An antibody Fv against an acyl carrier protein from Dialister

The starting design was an antibody Fv, modelled with its heavy chain (HC) and light chain (LC) sitting over a patch of acidic and hydrophobic residues on an acyl carrier protein from Dialister. Every structure and binding effect described here was inferred by computation, not observed in an experiment.

The target: MQDKIADLLKDINGKDRISDFNMDLFENDMLDSLGIAQLVAALEENFNIEIDPEDILPENFSTINEISALVRKYMA

The starting Fv: VH: QVQLVESGPALVKPTQTLTLTCSFSGFSLSTSGMGVSWIRQPPGKALEWLALIDYKDRKLYSSSLKTRLTISKDTSKSQVVLTMTNMDPVDTATYYCARAEQDIENIEILYDLWGRGTLVTVSS VL: QPVLTQPPSASGTPGQRVTISCSGSSSFIAGDNISWYQQVPGTAPKLLIYGNSERPSGVPDRFSGSKSATSASLAISGLQSEDEADYYCAALDVRHNDPTVFGGGTKLTVL

This is the structural model for those sequences.
């Protein structure tokens, strides 16, 4: 799961693939407000889920591991 | 010293292409989180967002107008250019450029600095 | 695309408290943070409120914002004649990747 999320982030930010899944994405300019919107769309499509708008919070997107935890919440 | 200024005013005929230049100073589009949007306002009507370009060269367009819009930047000249094709009298409006700043904490795009606007009139 | 709906007009007398609403679909308003812009006639808009309730430096504390699950609200206490302006709510539409959706605007008249 984390590897697939890393691939999605690479597509969104155009930078090298992230190998440290605990790296803070905001502090390293790997994700921002526009990036979150793009990532939500990509996560919903690639994992066939519908993320509750109230779960779209910065703390859920701060690392790949946090994004993975969010996606697992919605998987059956 | 921190400002944006739109080119113009302009008078164009129907079907012509509009080109607007936003010249800014006191900030850089190479700074993380920075962008510039174009926003228009027909006389007596609401604000309408048109396009955004940011420090990563991401380009976003209003879905209703995207086939008519092109946005570009020249970071070294501190300029952003909007091109809008096939102008029509309904496109008569004041056109603003505004600094778009990302607020990650609130997941927002904020316009804390606006140009004074430029009137674009489309008439035969 | 989501629509942010505002009343077309509001009015009050000096010293009163006035509120301006901003509503949309429940999923859009519930999940999104709202900003507010003031536009004095003949001038460019000015950022007034962000993050539902935060004020930029230089904005008086008589301007306040709040949000519920179904609507956002701008409140102006101690109404003054210079508050006569158009007010716009705005949001980033995360689900449709739209960086800015503006409300239709509210013209505030100070009587």

Numbering runs sequentially along each chain, without an antibody scheme. Binder residues carry HC or LC, and unprefixed ones belong to the target.

On the acidic side, HC S32, HC Y55 and HC K56 hydrogen-bonded to the target's D29, and HC R58 formed a salt bridge with D32. CDR-H3 gathered around S33 and L34 at the start of a helix, with HC I104 against F26 and HC I107 among I36, I56, L57 and P58. From CDR-L3, LC V94 rested on A37, V40 and I56, while LC R95 paired with E44. Each variant was made from, and compared with, the best design at the time, the incumbent.

The first variant, HC K56→R in CDR-H2, scored level with the starting design. The lysine had hydrogen-bonded to the backbone of D29. Arginine kept that bond and added a salt bridge to the same residue, but it also lay near the positive K15, and HC Y55 lost its packing against D29. These effects may have cancelled, and the mutation was not adopted.

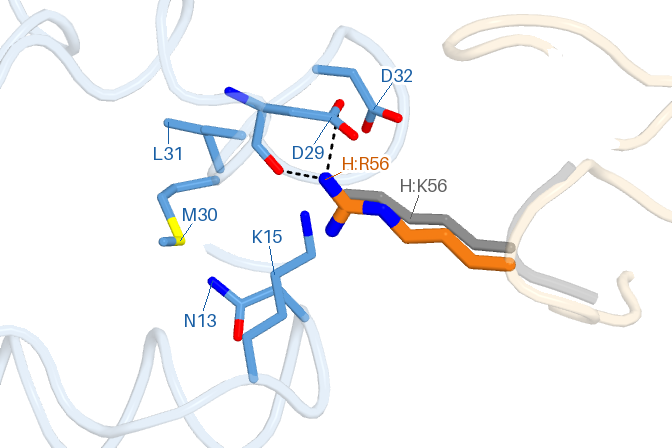
HC K56→R near the target's K15, D29 and D32, with the old side chain gray, the new one orange and target residues blue. Dashes in these pictures mark polar contacts in a single prediction; some don't hold up in repeat predictions, and the text doesn't count them.

LC D32→H, in CDR-L1, was predicted to stabilize the complex. The aspartate had made no steady contact, and the histidine only grazed P53, although nearby LC A30 now settled against E54. So light a touch explains little by itself. Removing a negative charge near an acidic stretch of the target is a plausible reason for the gain. This variant became the incumbent.

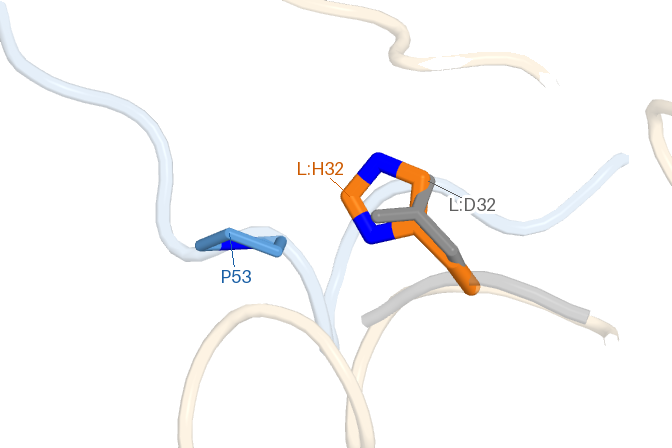
LC D32→H beside the target's P53.

With HC R58→T, predicted binding was essentially unchanged. The arginine had paired with D32 and lain against L34, whereas the short threonine merely brushed Q38. Its neighbours appeared to fill in: HC K56 gave up its bond to the D29 backbone and formed a salt bridge with D32, and HC D54 made contact with L34. The incumbent stayed.

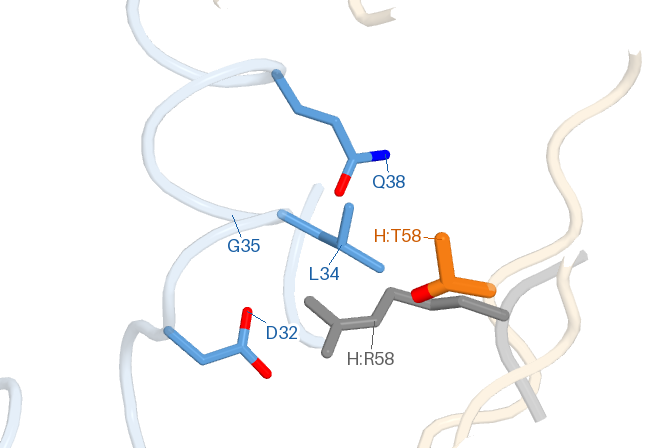
HC R58→T with the target's D32, L34 and Q38.

HC I107→F, in CDR-H3, brought a large predicted loss and was discarded. Isoleucine had nestled among S33, I36, I56, L57 and P58. Phenylalanine kept the hydrophobic partners and traded S33 for F26, but HC Q102 lost both its packing against L34 and its hydrogen bond to that residue's backbone. The rigid ring probably did not fit without disturbing the rest of the loop, so matching the site's greasy character was not enough.

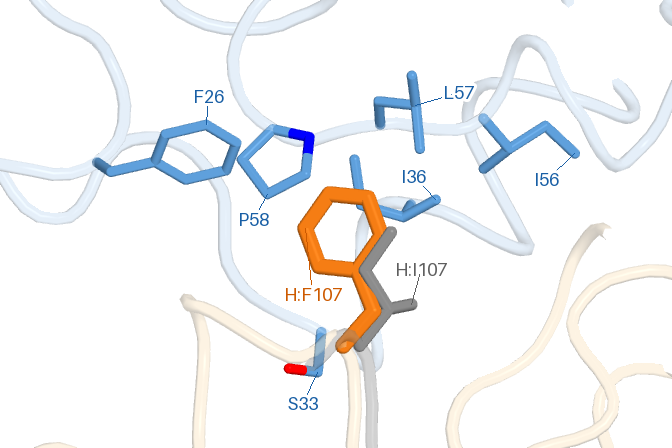
HC I107→F among the target's F26, S33, I36, I56, L57 and P58.

LC V94→F scored about the same as the incumbent. The ring still met A37 and I56 but lost valine's contact with V40, and across the interface HC Q102 lost its hydrogen bond to D32. This CDR-L3 position evidently had room for an aromatic group but drew no benefit from it, and valine was retained.

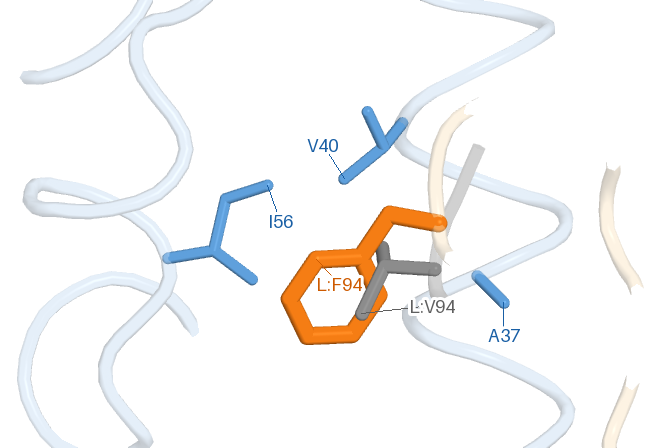
LC V94→F with the target's A37, V40 and I56.

Next came HC R58→V, with neither a predicted gain nor a predicted loss. Like threonine, valine gave up D32 and L34 for a faint touch on Q38. Again HC K56 took over the salt bridge and HC D54 met L34. The two side chains share a small, branched shape, so the threonine hydroxyl seems to have mattered little. Arginine stayed in place.

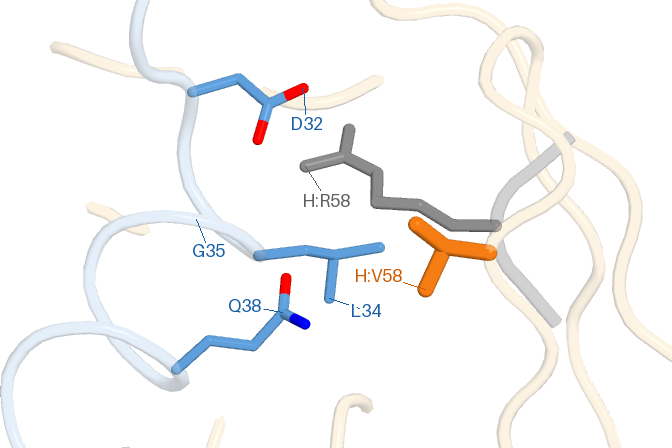
HC R58→V with the target's D32, L34 and Q38.

LC V94→W left predicted binding where it was. Tryptophan preserved valine's contacts with A37, V40 and I56 and extended to P53. Covering more of the target brought no advantage, for reasons the contacts do not reveal, and the incumbent stood.

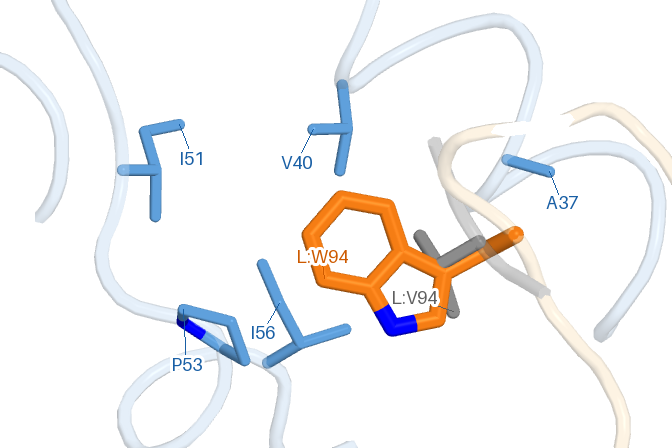
LC V94→W with the target's A37, V40, P53 and I56.

For LC P99→Y, also in CDR-L3, the prediction was a tie with the incumbent. Proline had only skimmed L34, while tyrosine lay against L34, A37 and Q38, and LC R95 gained contact with E50 and P53. However, LC V94 came away from V40, and HC S32 and HC Y55 both loosened their hold on D29. The new packing may have been paid for elsewhere, and the mutation was set aside.

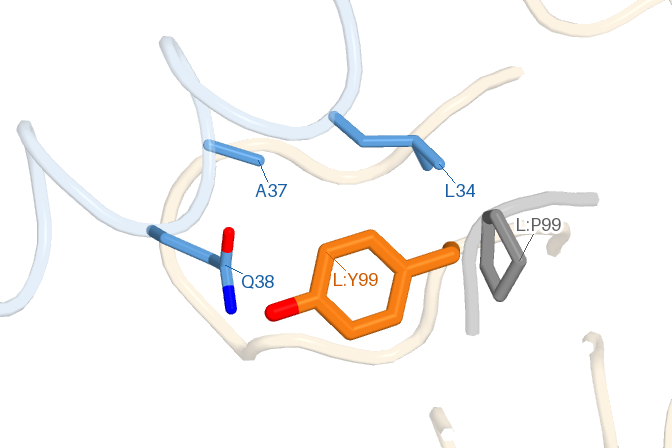
LC P99→Y against the target's L34, A37 and Q38.

HC I104→M was predicted to destabilize the complex. Methionine touched F26 and D32, just as isoleucine had, while LC V94 lost V40 and LC R95 picked up E50. These shifts do not clearly account for the loss. Possibly the branched, less flexible isoleucine held its shape against F26 at lower cost. It was kept.

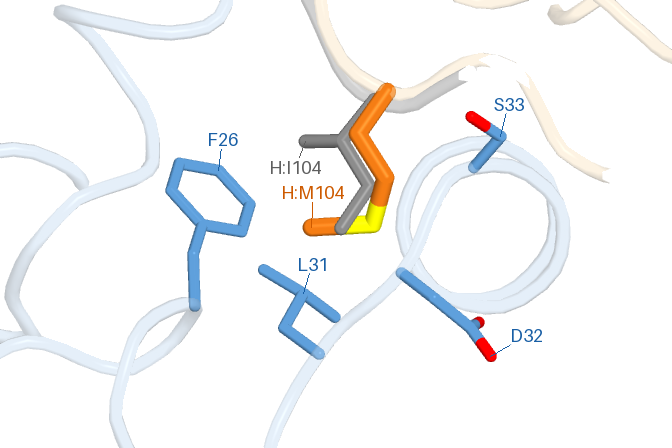
HC I104→M beside the target's F26 and D32.

HC R58→Q scored below the incumbent and was dropped. Glutamine exchanged the D32 salt bridge and the L34 contact for a hydrogen bond to Q38. HC K56 again lost its bond to the D29 backbone, but unlike in the threonine and valine variants it did not pair with D32, nor did HC D54 take up L34. Together, these results suggest that the arginine was dispensable only when its neighbours assumed its roles.

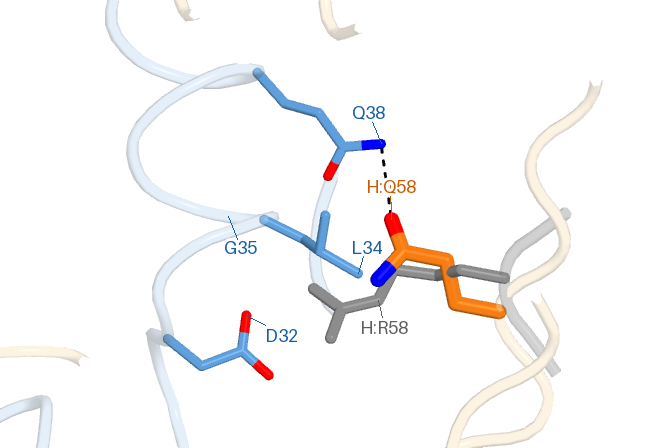
HC R58→Q with the target's D32, L34 and Q38.

The next variant combined HC K56→R with LC V94→I, and its predicted binding was stronger. Arginine retained the salt bridge and backbone bond that lysine was by then making with D29, remained near K15, and added a hydrogen bond to the backbone of N13. Isoleucine met A37, V40 and I56 as valine had, perhaps filling the space more fully. The arginine alone had been neutral in the starting design, but the isoleucine was never tried alone, so the gain cannot be assigned to either. Both entered the new incumbent.

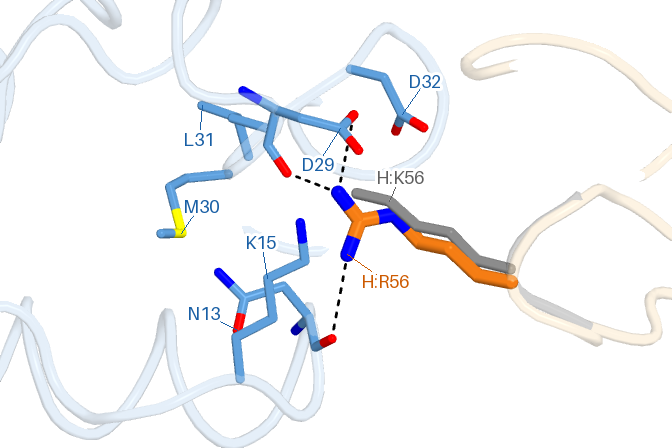
HC K56→R near the target's N13, K15 and D29.

LC I94→L gave a predicted loss. Leucine is the same size as isoleucine but branches farther from the backbone, and it kept A37 and I56 while losing V40. That contact is unlikely to be the whole explanation, since phenylalanine had also lost it and still tied with valine. The detailed shape of the side chain probably mattered, and isoleucine remained.

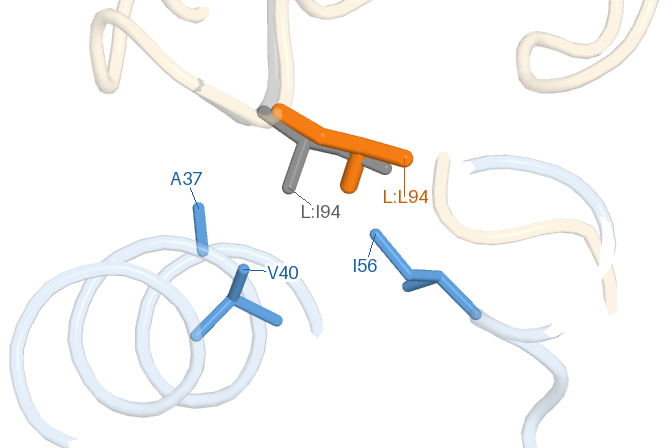
LC I94→L with the target's A37, V40 and I56.

LC R95→K scored above the incumbent and replaced it. Lysine preserved arginine's salt bridge with E44 and its hydrogen bond to the backbone of I51, and it also lay against V40, E44 and P53. Its slimmer end may have let the hydrocarbon part of the side chain settle onto the surface while still delivering the charge.

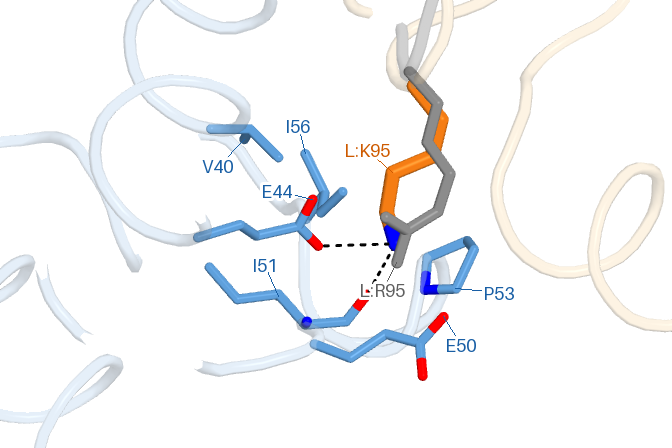
LC R95→K among the target's V40, E44, I51 and P53.

HC E108→N, in CDR-H3, produced a predicted gain. Both residues hydrogen-bonded to S33 through their own backbone, so the direct contact was unchanged. Elsewhere, HC Y55 regained its packing against D29, while HC R58 lost a hydrogen bond to Q38, HC Q102 lost one to D32, and HC L60 left L34. The contacts therefore offer no clear explanation. As with LC D32→H, shedding a negative charge may have eased repulsion from the acidic target. The asparagine was carried forward.

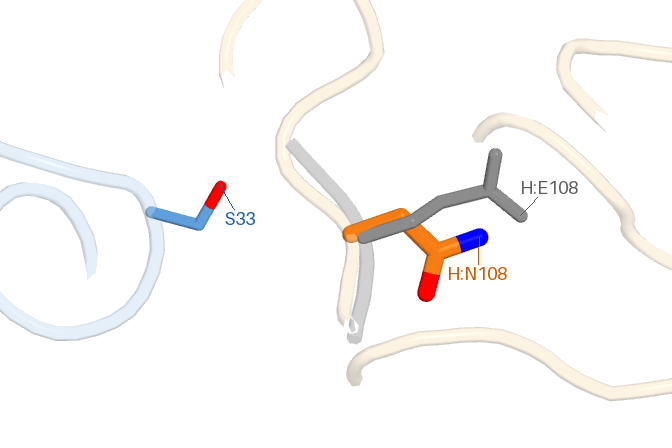
HC E108→N beside the target's S33.

Making HC Q102→L and HC I107→E together left predicted binding far weaker, and the pair was rejected. The model could not place this variant on the target with confidence, so only the former contacts can guide us. Leucine has no side-chain amide to reproduce glutamine's hydrogen bonds to the backbone of S33 and L34. Glutamate would bring a charge into the hydrophobic site formed by I36, I56, L57 and P58. Either could be damaging, and this variant did not separate them.

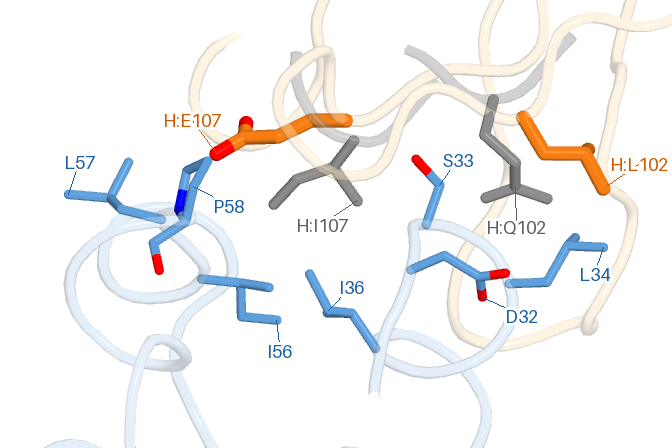
HC Q102→L and HC I107→E, overlaid on the earlier design's pose, with the target's D32, S33, L34, I36, I56, L57 and P58.

The best design overall carried HC K56→R, HC E108→N, LC D32→H, LC V94→I and LC R95→K. It scored far above the starting design, with a confidently predicted interface.

Its sequence: VH: QVQLVESGPALVKPTQTLTLTCSFSGFSLSTSGMGVSWIRQPPGKALEWLALIDYRDRKLYSSSLKTRLTISKDTSKSQVVLTMTNMDPVDTATYYCARAEQDIENINILYDLWGRGTLVTVSS VL: QPVLTQPPSASGTPGQRVTISCSGSSSFIAGHNISWYQQVPGTAPKLLIYGNSERPSGVPDRFSGSKSATSASLAISGLQSEDEADYYCAALDIKHNDPTVFGGGTKLTVL

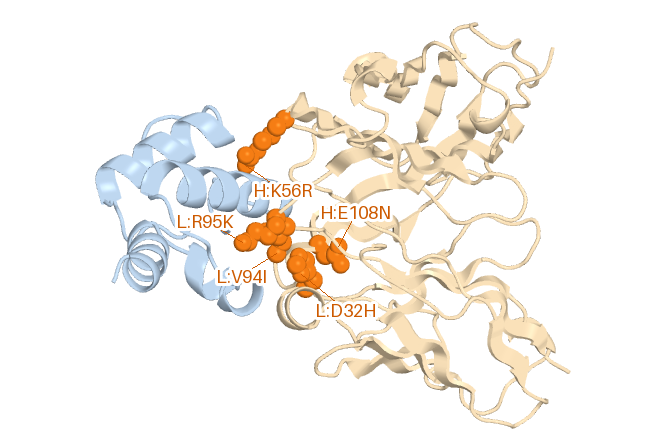
The final complex, with the target pale blue, the binder pale orange and the side chains that differ from the start shown as orange spheres.

For this target, the predictions favor a closely fitted CDR-H3. They keep isoleucine at HC 107 against I36, I56, L57 and P58, and isoleucine at HC 104 against F26, with HC Q102 and the loop's own backbone hydrogen-bonding around S33 and L34. On the light chain, they favor a branched hydrophobic residue at LC 94 over A37, V40 and I56, isoleucine in the best design, and lysine at LC 95 to reach E44 while lying along the surface.

Around the acidic D29 and D32, they favor hydrogen-bond donors and positive charge, supplied here by HC S32, HC Y55, HC R56 and HC R58, although a small residue at HC 58 was tolerated when HC K56 covered D32. They also prefer uncharged residues to acids at LC 32 and HC 108. They argue against phenylalanine at HC 107, methionine at HC 104, glutamine at HC 58, leucine at LC 94, and the pairing of HC L102 with HC E107. Aromatic bulk at LC 94 or LC 99 brought no predicted benefit.